The target is a nitroreductase domain-containing protein from Turicimonas.

Target sequence: MDSHQYKEILKNRLRSSFDILEPPKPLTNYSDLWAVHNRLNEKYFLSKKISLYSMNNDEYVSLKLVSNQLTAEFLEECQKAFSDYISSMRVAEGHMSSLFNLVLLTESGVEDKALNNLSKHKFHKDFCFTLKGWADLAVFVVDLKDQKVFSNPKGSNSTANFQIF

Starting minibinder sequence: NRKELEEYIRKQLILHAEHMKSRIADFKDPGKEKILAKLDELLKQISEAENAADALDYFLESKRVVREYVERLQ

Folding the sequences together gives this model.
């Protein structure tokens, strides 16, 4: 499987629950596929009061096709672009959480230093003294050369979502 | 189904209120203890509420309590 085949498969899987959109402008160079799931709570099913609060738990998937070996330097660049974007976000009053899934895909393997840095990486942001919830960054490295998927601690329970087909 | 959605909503409200409580616990202000006690009472009420709409009312009170406290310290 090459990276373009992986991208198409992931895109098709995401369409059932995610909207495929253009990445935010600050992330344009770090995302070849951008998918957004605004968890539509079923508030209209339960009561009008809940519908007025507008609860949301948002999830994002960003896939970047890395043309060469994934280096520690490029991993850090991507992580910083995402943490800067998340830190600058404004969220609605009813926002409860956002999960960003950054998926880095390579056909050319992964530098050992990158894997070491990935295993220790964490990013968490509270909005408005937690009154508007929080955001977390899960990072995944999909290595098509060695047929392996790695993640930071936040992503460790979700690697199945990005397994190689 | 409706029961599963109500439990999902209740769980999300509890998680958010617990997160707010955790952040208030890190404050240096001694006045935080009264707020933490109020949040504990509200968390119990969220967990024991008959339905998600009642749980939401207690949760919104928890947000009001935190907002007022934080604004008073600003």
């Amino acid at each position: 499987m090459d990276s373009h085949q992986y991208k198409e498969i992931l895109k098709n899987r995401l369409r059932s629950s995610f909207d495929i959109l253009e990445p935010p402008k600050p992330l344009t160079n770090y995302s070849d596929l951008w998918a957004v799931h605004n968890r539509l709570n079923e508030k209209y099913f339960l009561s009008k009061k809940i519908s007025l609060y507008s609860m949301n738990n948002d999830e994002y998937v960003s896939l970047k096709l890395v043309s060469n070996q994934l280096t520690a330097e490029f991993l850090e660049e991507c992580q910083k672009a995402f943490s800067d974007y998340i830190s600058s976000m404004r969220v609605a009053e009813g926002h409860m959480s956002s999960l960003f899934n950054l998926v880095l895909l390579t056909e050319s393997g992964v530098e050992d230093k990158a894997l070491n840095n990935l295993s220790k990486h964490k990013f968490h942001k509270d909005f408005c003294f937690t009154l508007k919830g929080w955001a977390d960054l899960a990072v995944f490295v999909v290595d098509l050369k060695d047929q392996k998927v790695f993640s930071n601690p936040k992503g460790s329970n979700s690697t199945a979502n990005f397994q190689i087909f | 189904n409706r029961k599963e959605l109500e439990e999902y909503i209740r769980k999300q409200l509890i998680l958010h209120a617990e997160h707010m409580k955790s952040r208030i616990a890190d404050f240096k202000d001694p006045g935080k203890e009264k707020i933490l006690a109020k949040l504990d009472e509200l968390l119990k009420q969220i967990s024991e509420a008959e339905n998600a709409a009642d749980a939401l009312d207690y949760f919104l009170e928890s947000k009001r309590v935190v907002r007022e406290y934080v604004e008073r310290l600003q």

Every structure and every statement about binding below comes from computational prediction, not from measurement.

Trial 1 makes Q12T+H16F in the binder's first helix, and predicted affinity stays about the same. T12 settles against the target's M55 and M96, which Q12 only grazed. F16 gives up the histidine's hydrogen bond to the backbone of target T130 and its contact with W134, and lies against M96, L131 and G133. New nonpolar contacts may be offsetting lost ones, but the pair cannot be separated here, and neither edit is kept.

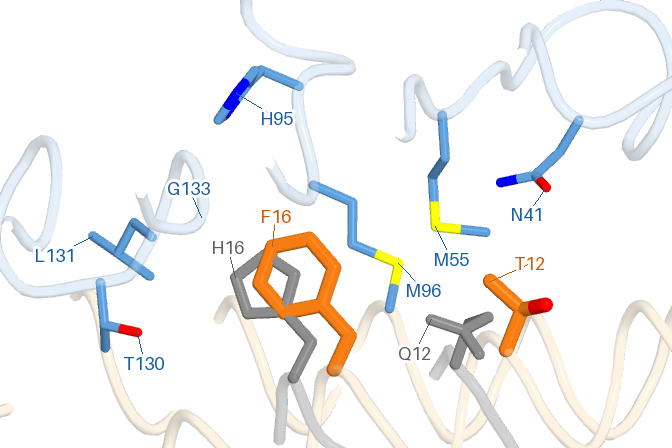
Q12T+H16F near target M55, M96, L131 and G133, with old side chains in gray, new ones in orange and target residues in blue. Here and below, any dashes link polar atoms that lie close in one sampled model; the text follows the consensus of the predictions, so the two can differ.

Trial 2 tries I9W, with no appreciable change in predicted affinity. The isoleucine touches the target's L46, I50 and M55, whereas the larger tryptophan reaches only M55, and binder Y8 loses its hydrogen bond to target R39. A bigger side chain does not necessarily make more contact. The parent sequence, the best design so far, keeps I9.

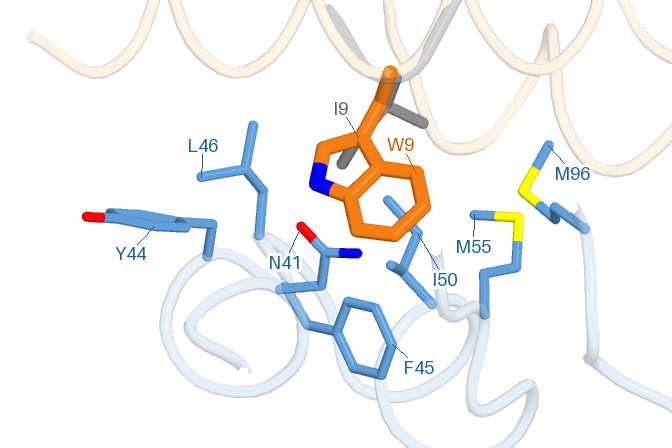
I9W beside target L46, I50 and M55.

In trial 3, R2E is expected to leave affinity about where it is. Glutamate still rests against target L46 but lacks the arginine's hydrogen bond to that residue's backbone. Tolerance of a charge reversal suggests that this end of the first helix contributes little, and R2 stays.

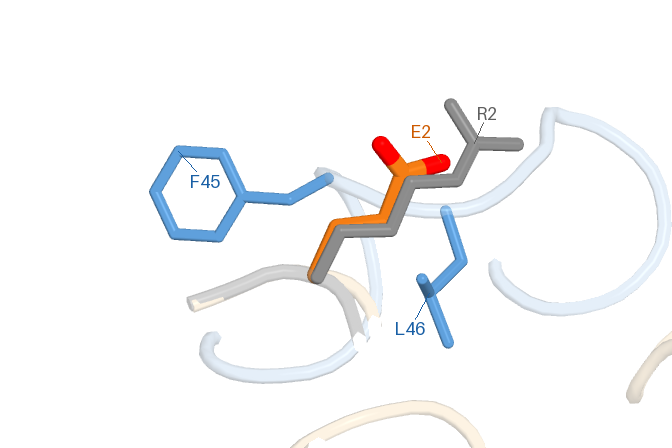
R2E next to target F45 and L46.

Trial 4 combines H19Y+V70R and gives a predicted gain. H19 hydrogen-bonds to target D126 and touches T130 and W134. Tyrosine preserves all of this, and its longer reach adds a hydrogen bond to H124 and close contact with both H124 and D126. In the third helix, R70 lies against target F129 as the valine did, while binder F27 and V66 also come to touch that ring. The contacts point toward the tyrosine, although this trial cannot divide the credit. Both edits enter the parent sequence.

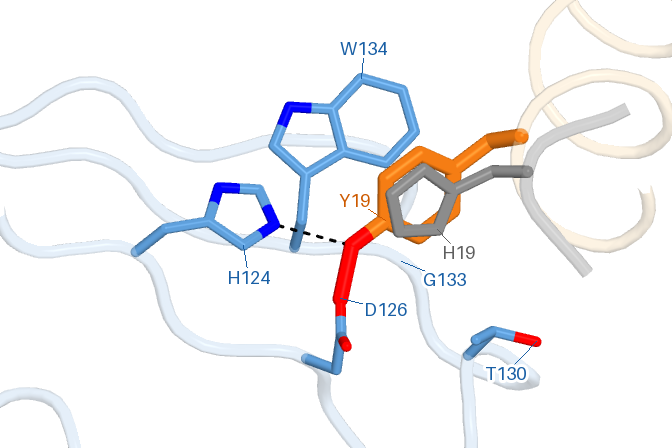
H19Y among target H124, D126, T130 and W134.

Q12N, in trial 5, is predicted to be neutral. In the current parent sequence, Q12 hydrogen-bonds to target N57 and touches M55 and M96. The shorter amide keeps the hydrogen bond and the M96 contact, which is apparently enough to do the same job. The edit is not carried forward.

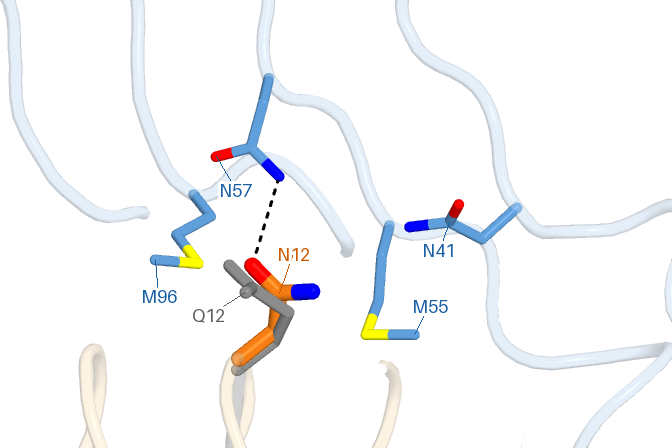
Q12N near target M55, N57 and M96.

Trial 6 places F59W in the third helix, an edit expected to reduce affinity. The phenylalanine sits against target Y53, while the tryptophan leaves it for M96. Binder H16 picks up contacts with target L131, and binder Q12 loses M55. The larger ring may disturb its neighbors while giving up a useful aromatic pairing, so F59 remains.

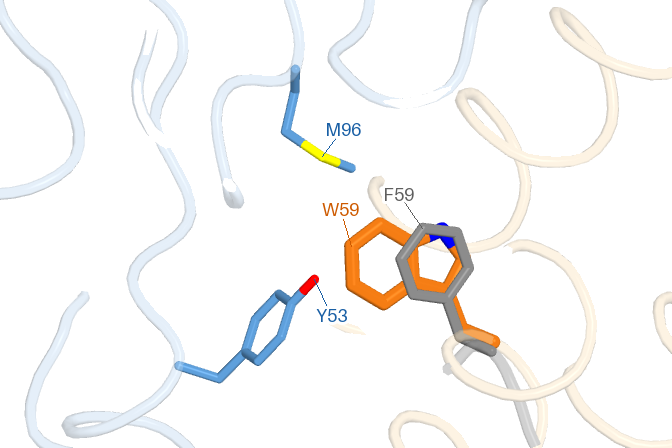
F59W with target Y53 and M96.

Trial 7 pairs I9V+M20D, and the predicted loss is large. In the parent sequence, I9 touches the target's K43 and M55, and M20 covers T130 and L131. The variant cannot be placed reliably on the target, so there are no new contacts to read. Valine removes only a methylene group, whereas aspartate brings a charge to a largely nonpolar contact. That makes M20D the likelier cause on chemical grounds alone. Both edits are discarded.

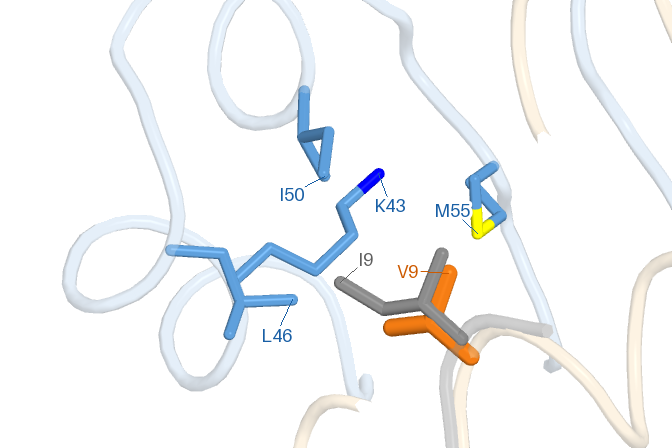
I9V near target K43, L46, I50 and M55.

With K63W, trial 8 is expected to reduce affinity sharply. This third-helix lysine hydrogen-bonds to target Y53 and to the backbones of E93 and L131, forms a salt bridge with E93, and lays its carbon chain along L131. The tryptophan variant yields no trustworthy model of the complex. A rigid, uncharged ring probably cannot replace a flexible side chain whose charged tip serves several partners, and K63 is retained.

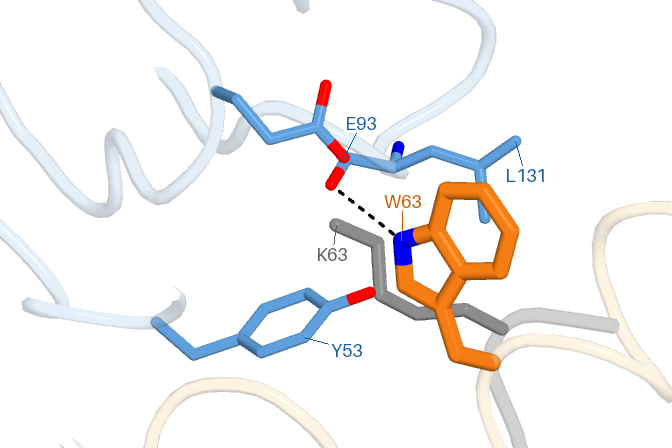
K63W near target Y53, E93 and L131.

Trial 9 makes H16F on its own, which is expected to enhance affinity. The histidine touches target M96 and K132 and hydrogen-bonds to the backbones of T130 and G133. Phenylalanine forfeits those bonds but spreads across M55, M96, L131, K132 and G133. Elsewhere, binder Y8 gains a hydrogen bond to target N41, while binder K63 loses its salt bridge to target E93. Filling this mostly greasy site seems to be worth more than the polar contacts surrendered. The neutral result in trial 1 could reflect either the accompanying Q12T or the earlier background. F16 joins the parent sequence.

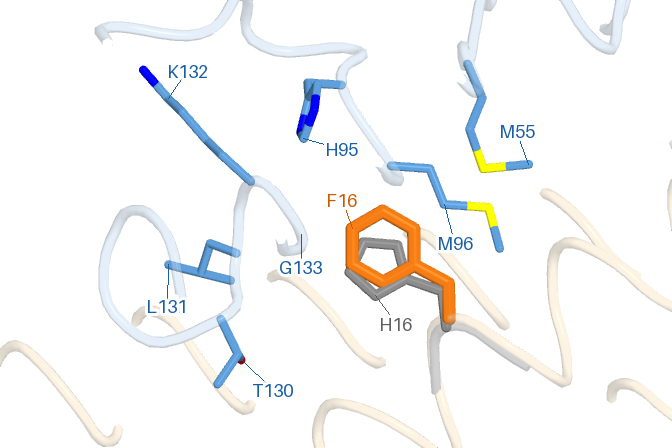
H16F among target M55, M96, L131, K132 and G133.

In trial 10, D57S makes little difference to predicted affinity. The aspartate, in the third helix, forms a salt bridge with target K49, while serine merely brushes I50. Salt bridges open to water often bring little net benefit, which may be the case here. The parent sequence keeps D57.

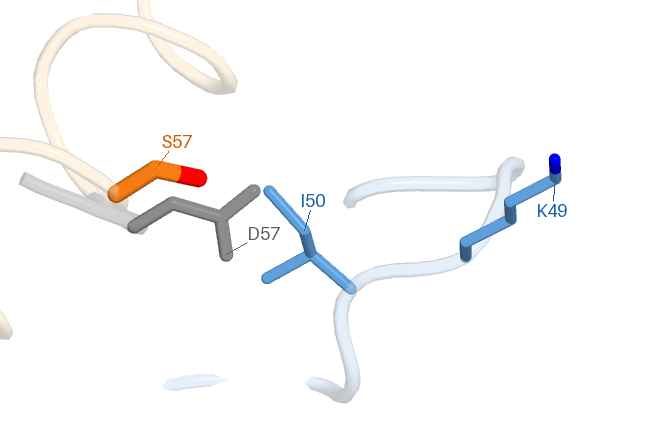
D57S beside target K49 and I50.

Trial 11 introduces Q12S+Y19H, for a predicted loss. Serine touches the target's M55 and M96 just as glutamine did. Histidine keeps the hydrogen bond to target D126 and the contact with W134, but no longer reaches H124 or T130. The shorter reach at position 19 is the more evident explanation, though Q12S may contribute. Neither edit is adopted.

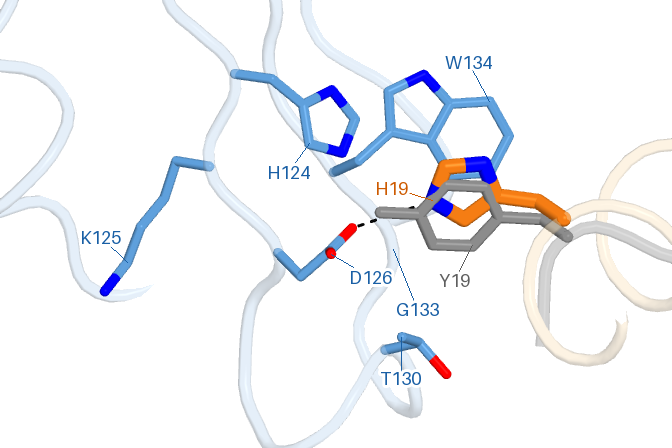
Y19H near target H124, D126, T130 and W134.

Trial 12 tests M20D alone and brings a large predicted loss. Aspartate replaces the methionine's nonpolar contact with target T130 by a hydrogen bond. Around it, binder F16 loses touch with target L131 and K132, and binder K63 shifts its backbone hydrogen bond from target L131 to T130. The new bond probably cannot pay for partly burying a charge and unsettling the neighbors. This edit could by itself account for trial 7, and M20 stays.

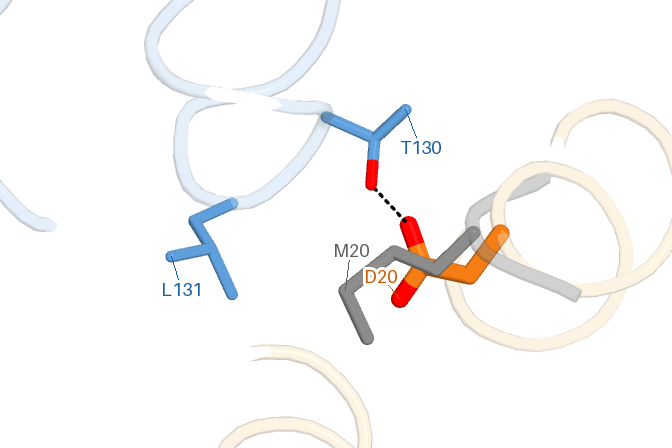
M20D against target T130 and L131.

Q12R, the edit in trial 13, is expected to reduce affinity. Arginine hydrogen-bonds to target N57 and the backbone of M55, but abandons the glutamine's contact with M96, and binder Y8 comes away from target N41. Additional hydrogen bonds need not help if a long, charged side chain makes the surrounding fit poorer, as it may here. Q12 is kept.

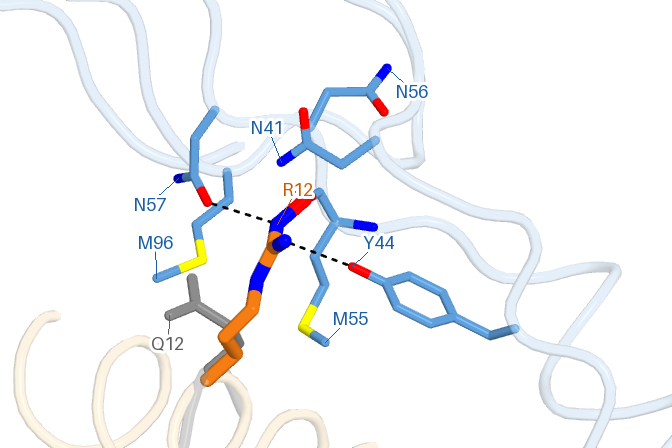
Q12R near target N41, M55, N57 and M96.

Trial 14 makes F16M, and predicted affinity falls steeply. Methionine still meets the target's M96, K132 and G133, but misses M55 and L131, and binder Y8 again loses target N41. Together with trial 9, this suggests that being hydrophobic is not enough: the site seems to need a broad, nonpolar ring that spans it. F16 remains.

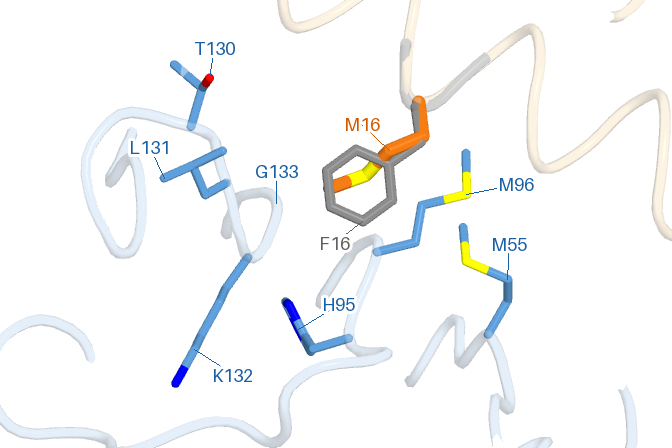
F16M among target M55, M96, L131, K132 and G133.

In trial 15, R23V produces a predicted gain. This first-helix arginine forms a salt bridge with target D126 and touches T130, whereas valine keeps only the T130 contact. No new contact appears, so the contacts do not explain the result. One possibility is that a compact side chain suits the space beside binder Y19, which already engages D126. V23 becomes part of the parent sequence.

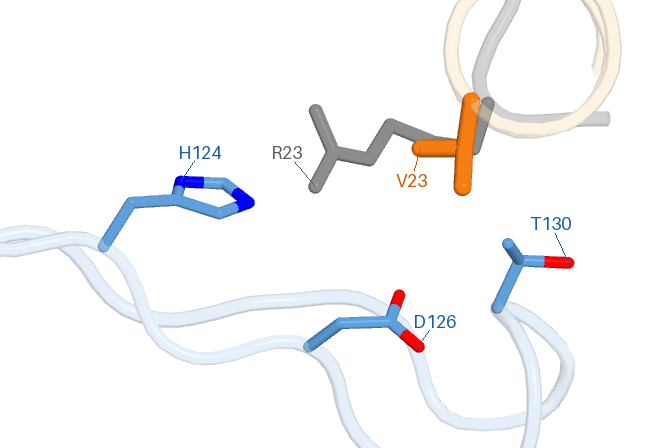
R23V near target H124, D126 and T130.

Trial 16 joins E6K+Y19H and is expected to reduce affinity. Neither glutamate nor lysine at position 6 makes a lasting contact with the target. Histidine at 19 again holds on to target D126 and W134, while losing H124, T130 and G133. Y19H has now accompanied a predicted loss with different partners, which strengthens the case for tyrosine without strictly isolating it. The parent sequence is unchanged.

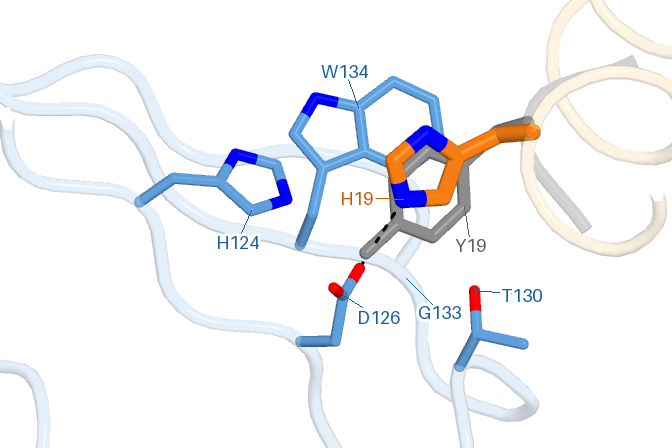
Y19H with target H124, D126, T130, G133 and W134.

L13F, in trial 17, leaves predicted affinity essentially level. The phenylalanine keeps the leucine's contact with target M55 and adds Y53. There appears to be room for a ring in this part of the first helix but no clear reward for it, so L13 stays.

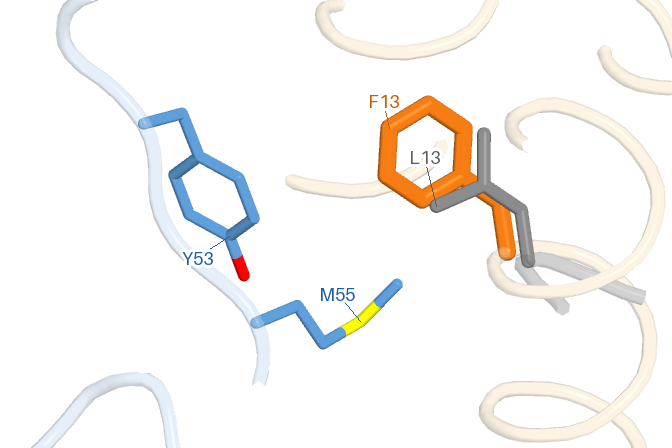
L13F beside target Y53 and M55.

Trial 18 makes L15F+L73F, with a large predicted loss. In the first helix, F15 retains the leucine's contact with target M96 and adds W134. Near the end of the third helix, L73 touches target F129, but F73 finds no stable partner on the target. Losing F129 or crowding W134 could each be responsible, and the contacts do not settle which. Both leucines are kept.

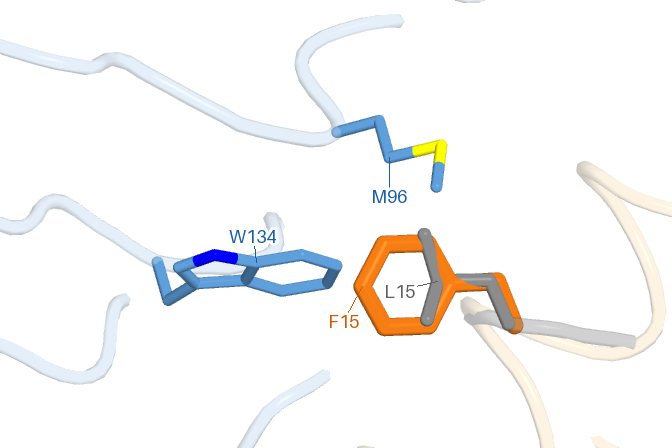
L15F near target M96 and W134.

In trial 19, R2Y is expected to have little effect on affinity. The arginine only skims target F45, while tyrosine lies against both F45 and L46. As in trial 3, this tip of the binder seems indifferent to the change, and the edit is not taken up.

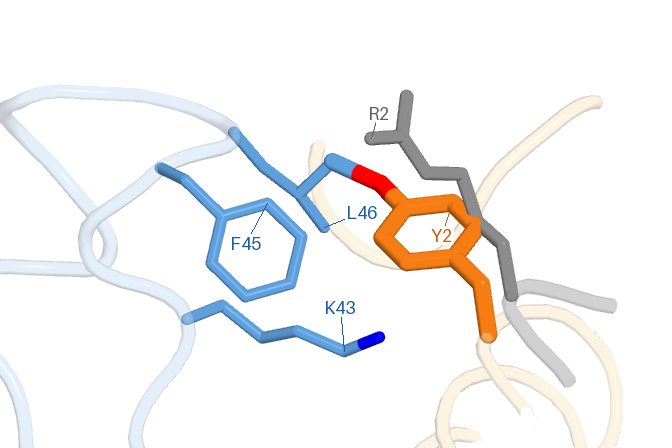
R2Y next to target K43, F45 and L46.

The best design overall is the parent sequence established in trial 15, carrying H16F+H19Y+R23V+V70R. It shows a large predicted gain over the start, and its interface is modelled with confidence.

Final sequence: NRKELEEYIRKQLILFAEYMKSVIADFKDPGKEKILAKLDELLKQISEAENAADALDYFLESKRVVREYRERLQ

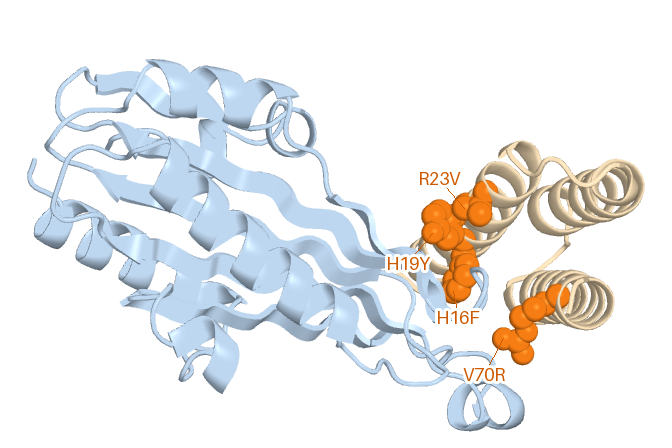
The final complex, with the target in pale blue, the binder in pale orange and the side chains that differ from the start as orange spheres.

The predictions favor a binder that covers the target's loop from F129 to G133, along with nearby M55, M96 and W134. In the first helix, they favor phenylalanine at 16 to span M55, M96 and L131, and tyrosine at 19 to hydrogen-bond with H124 and D126. Against target T130, they prefer uncharged side chains: methionine at 20 and a compact valine at 23. In the third helix, they favor phenylalanine at 59 against target Y53 and lysine at 63 to reach the backbone of L131. Binder F27, V66, Y69, R70 and L73 surround target F129, though their individual contributions are unresolved.

The edits tried at binder positions 2, 13 and 57 make little predicted difference, and position 12 accepts either amide. The predictions argue against aspartate at 20, methionine at 16, arginine at 12, tryptophan at 59 or 63, and phenylalanines at 15 and 73 together, and probably against histidine at 19. Overall, they favor a close fit around this loop over extra bulk or more salt bridges.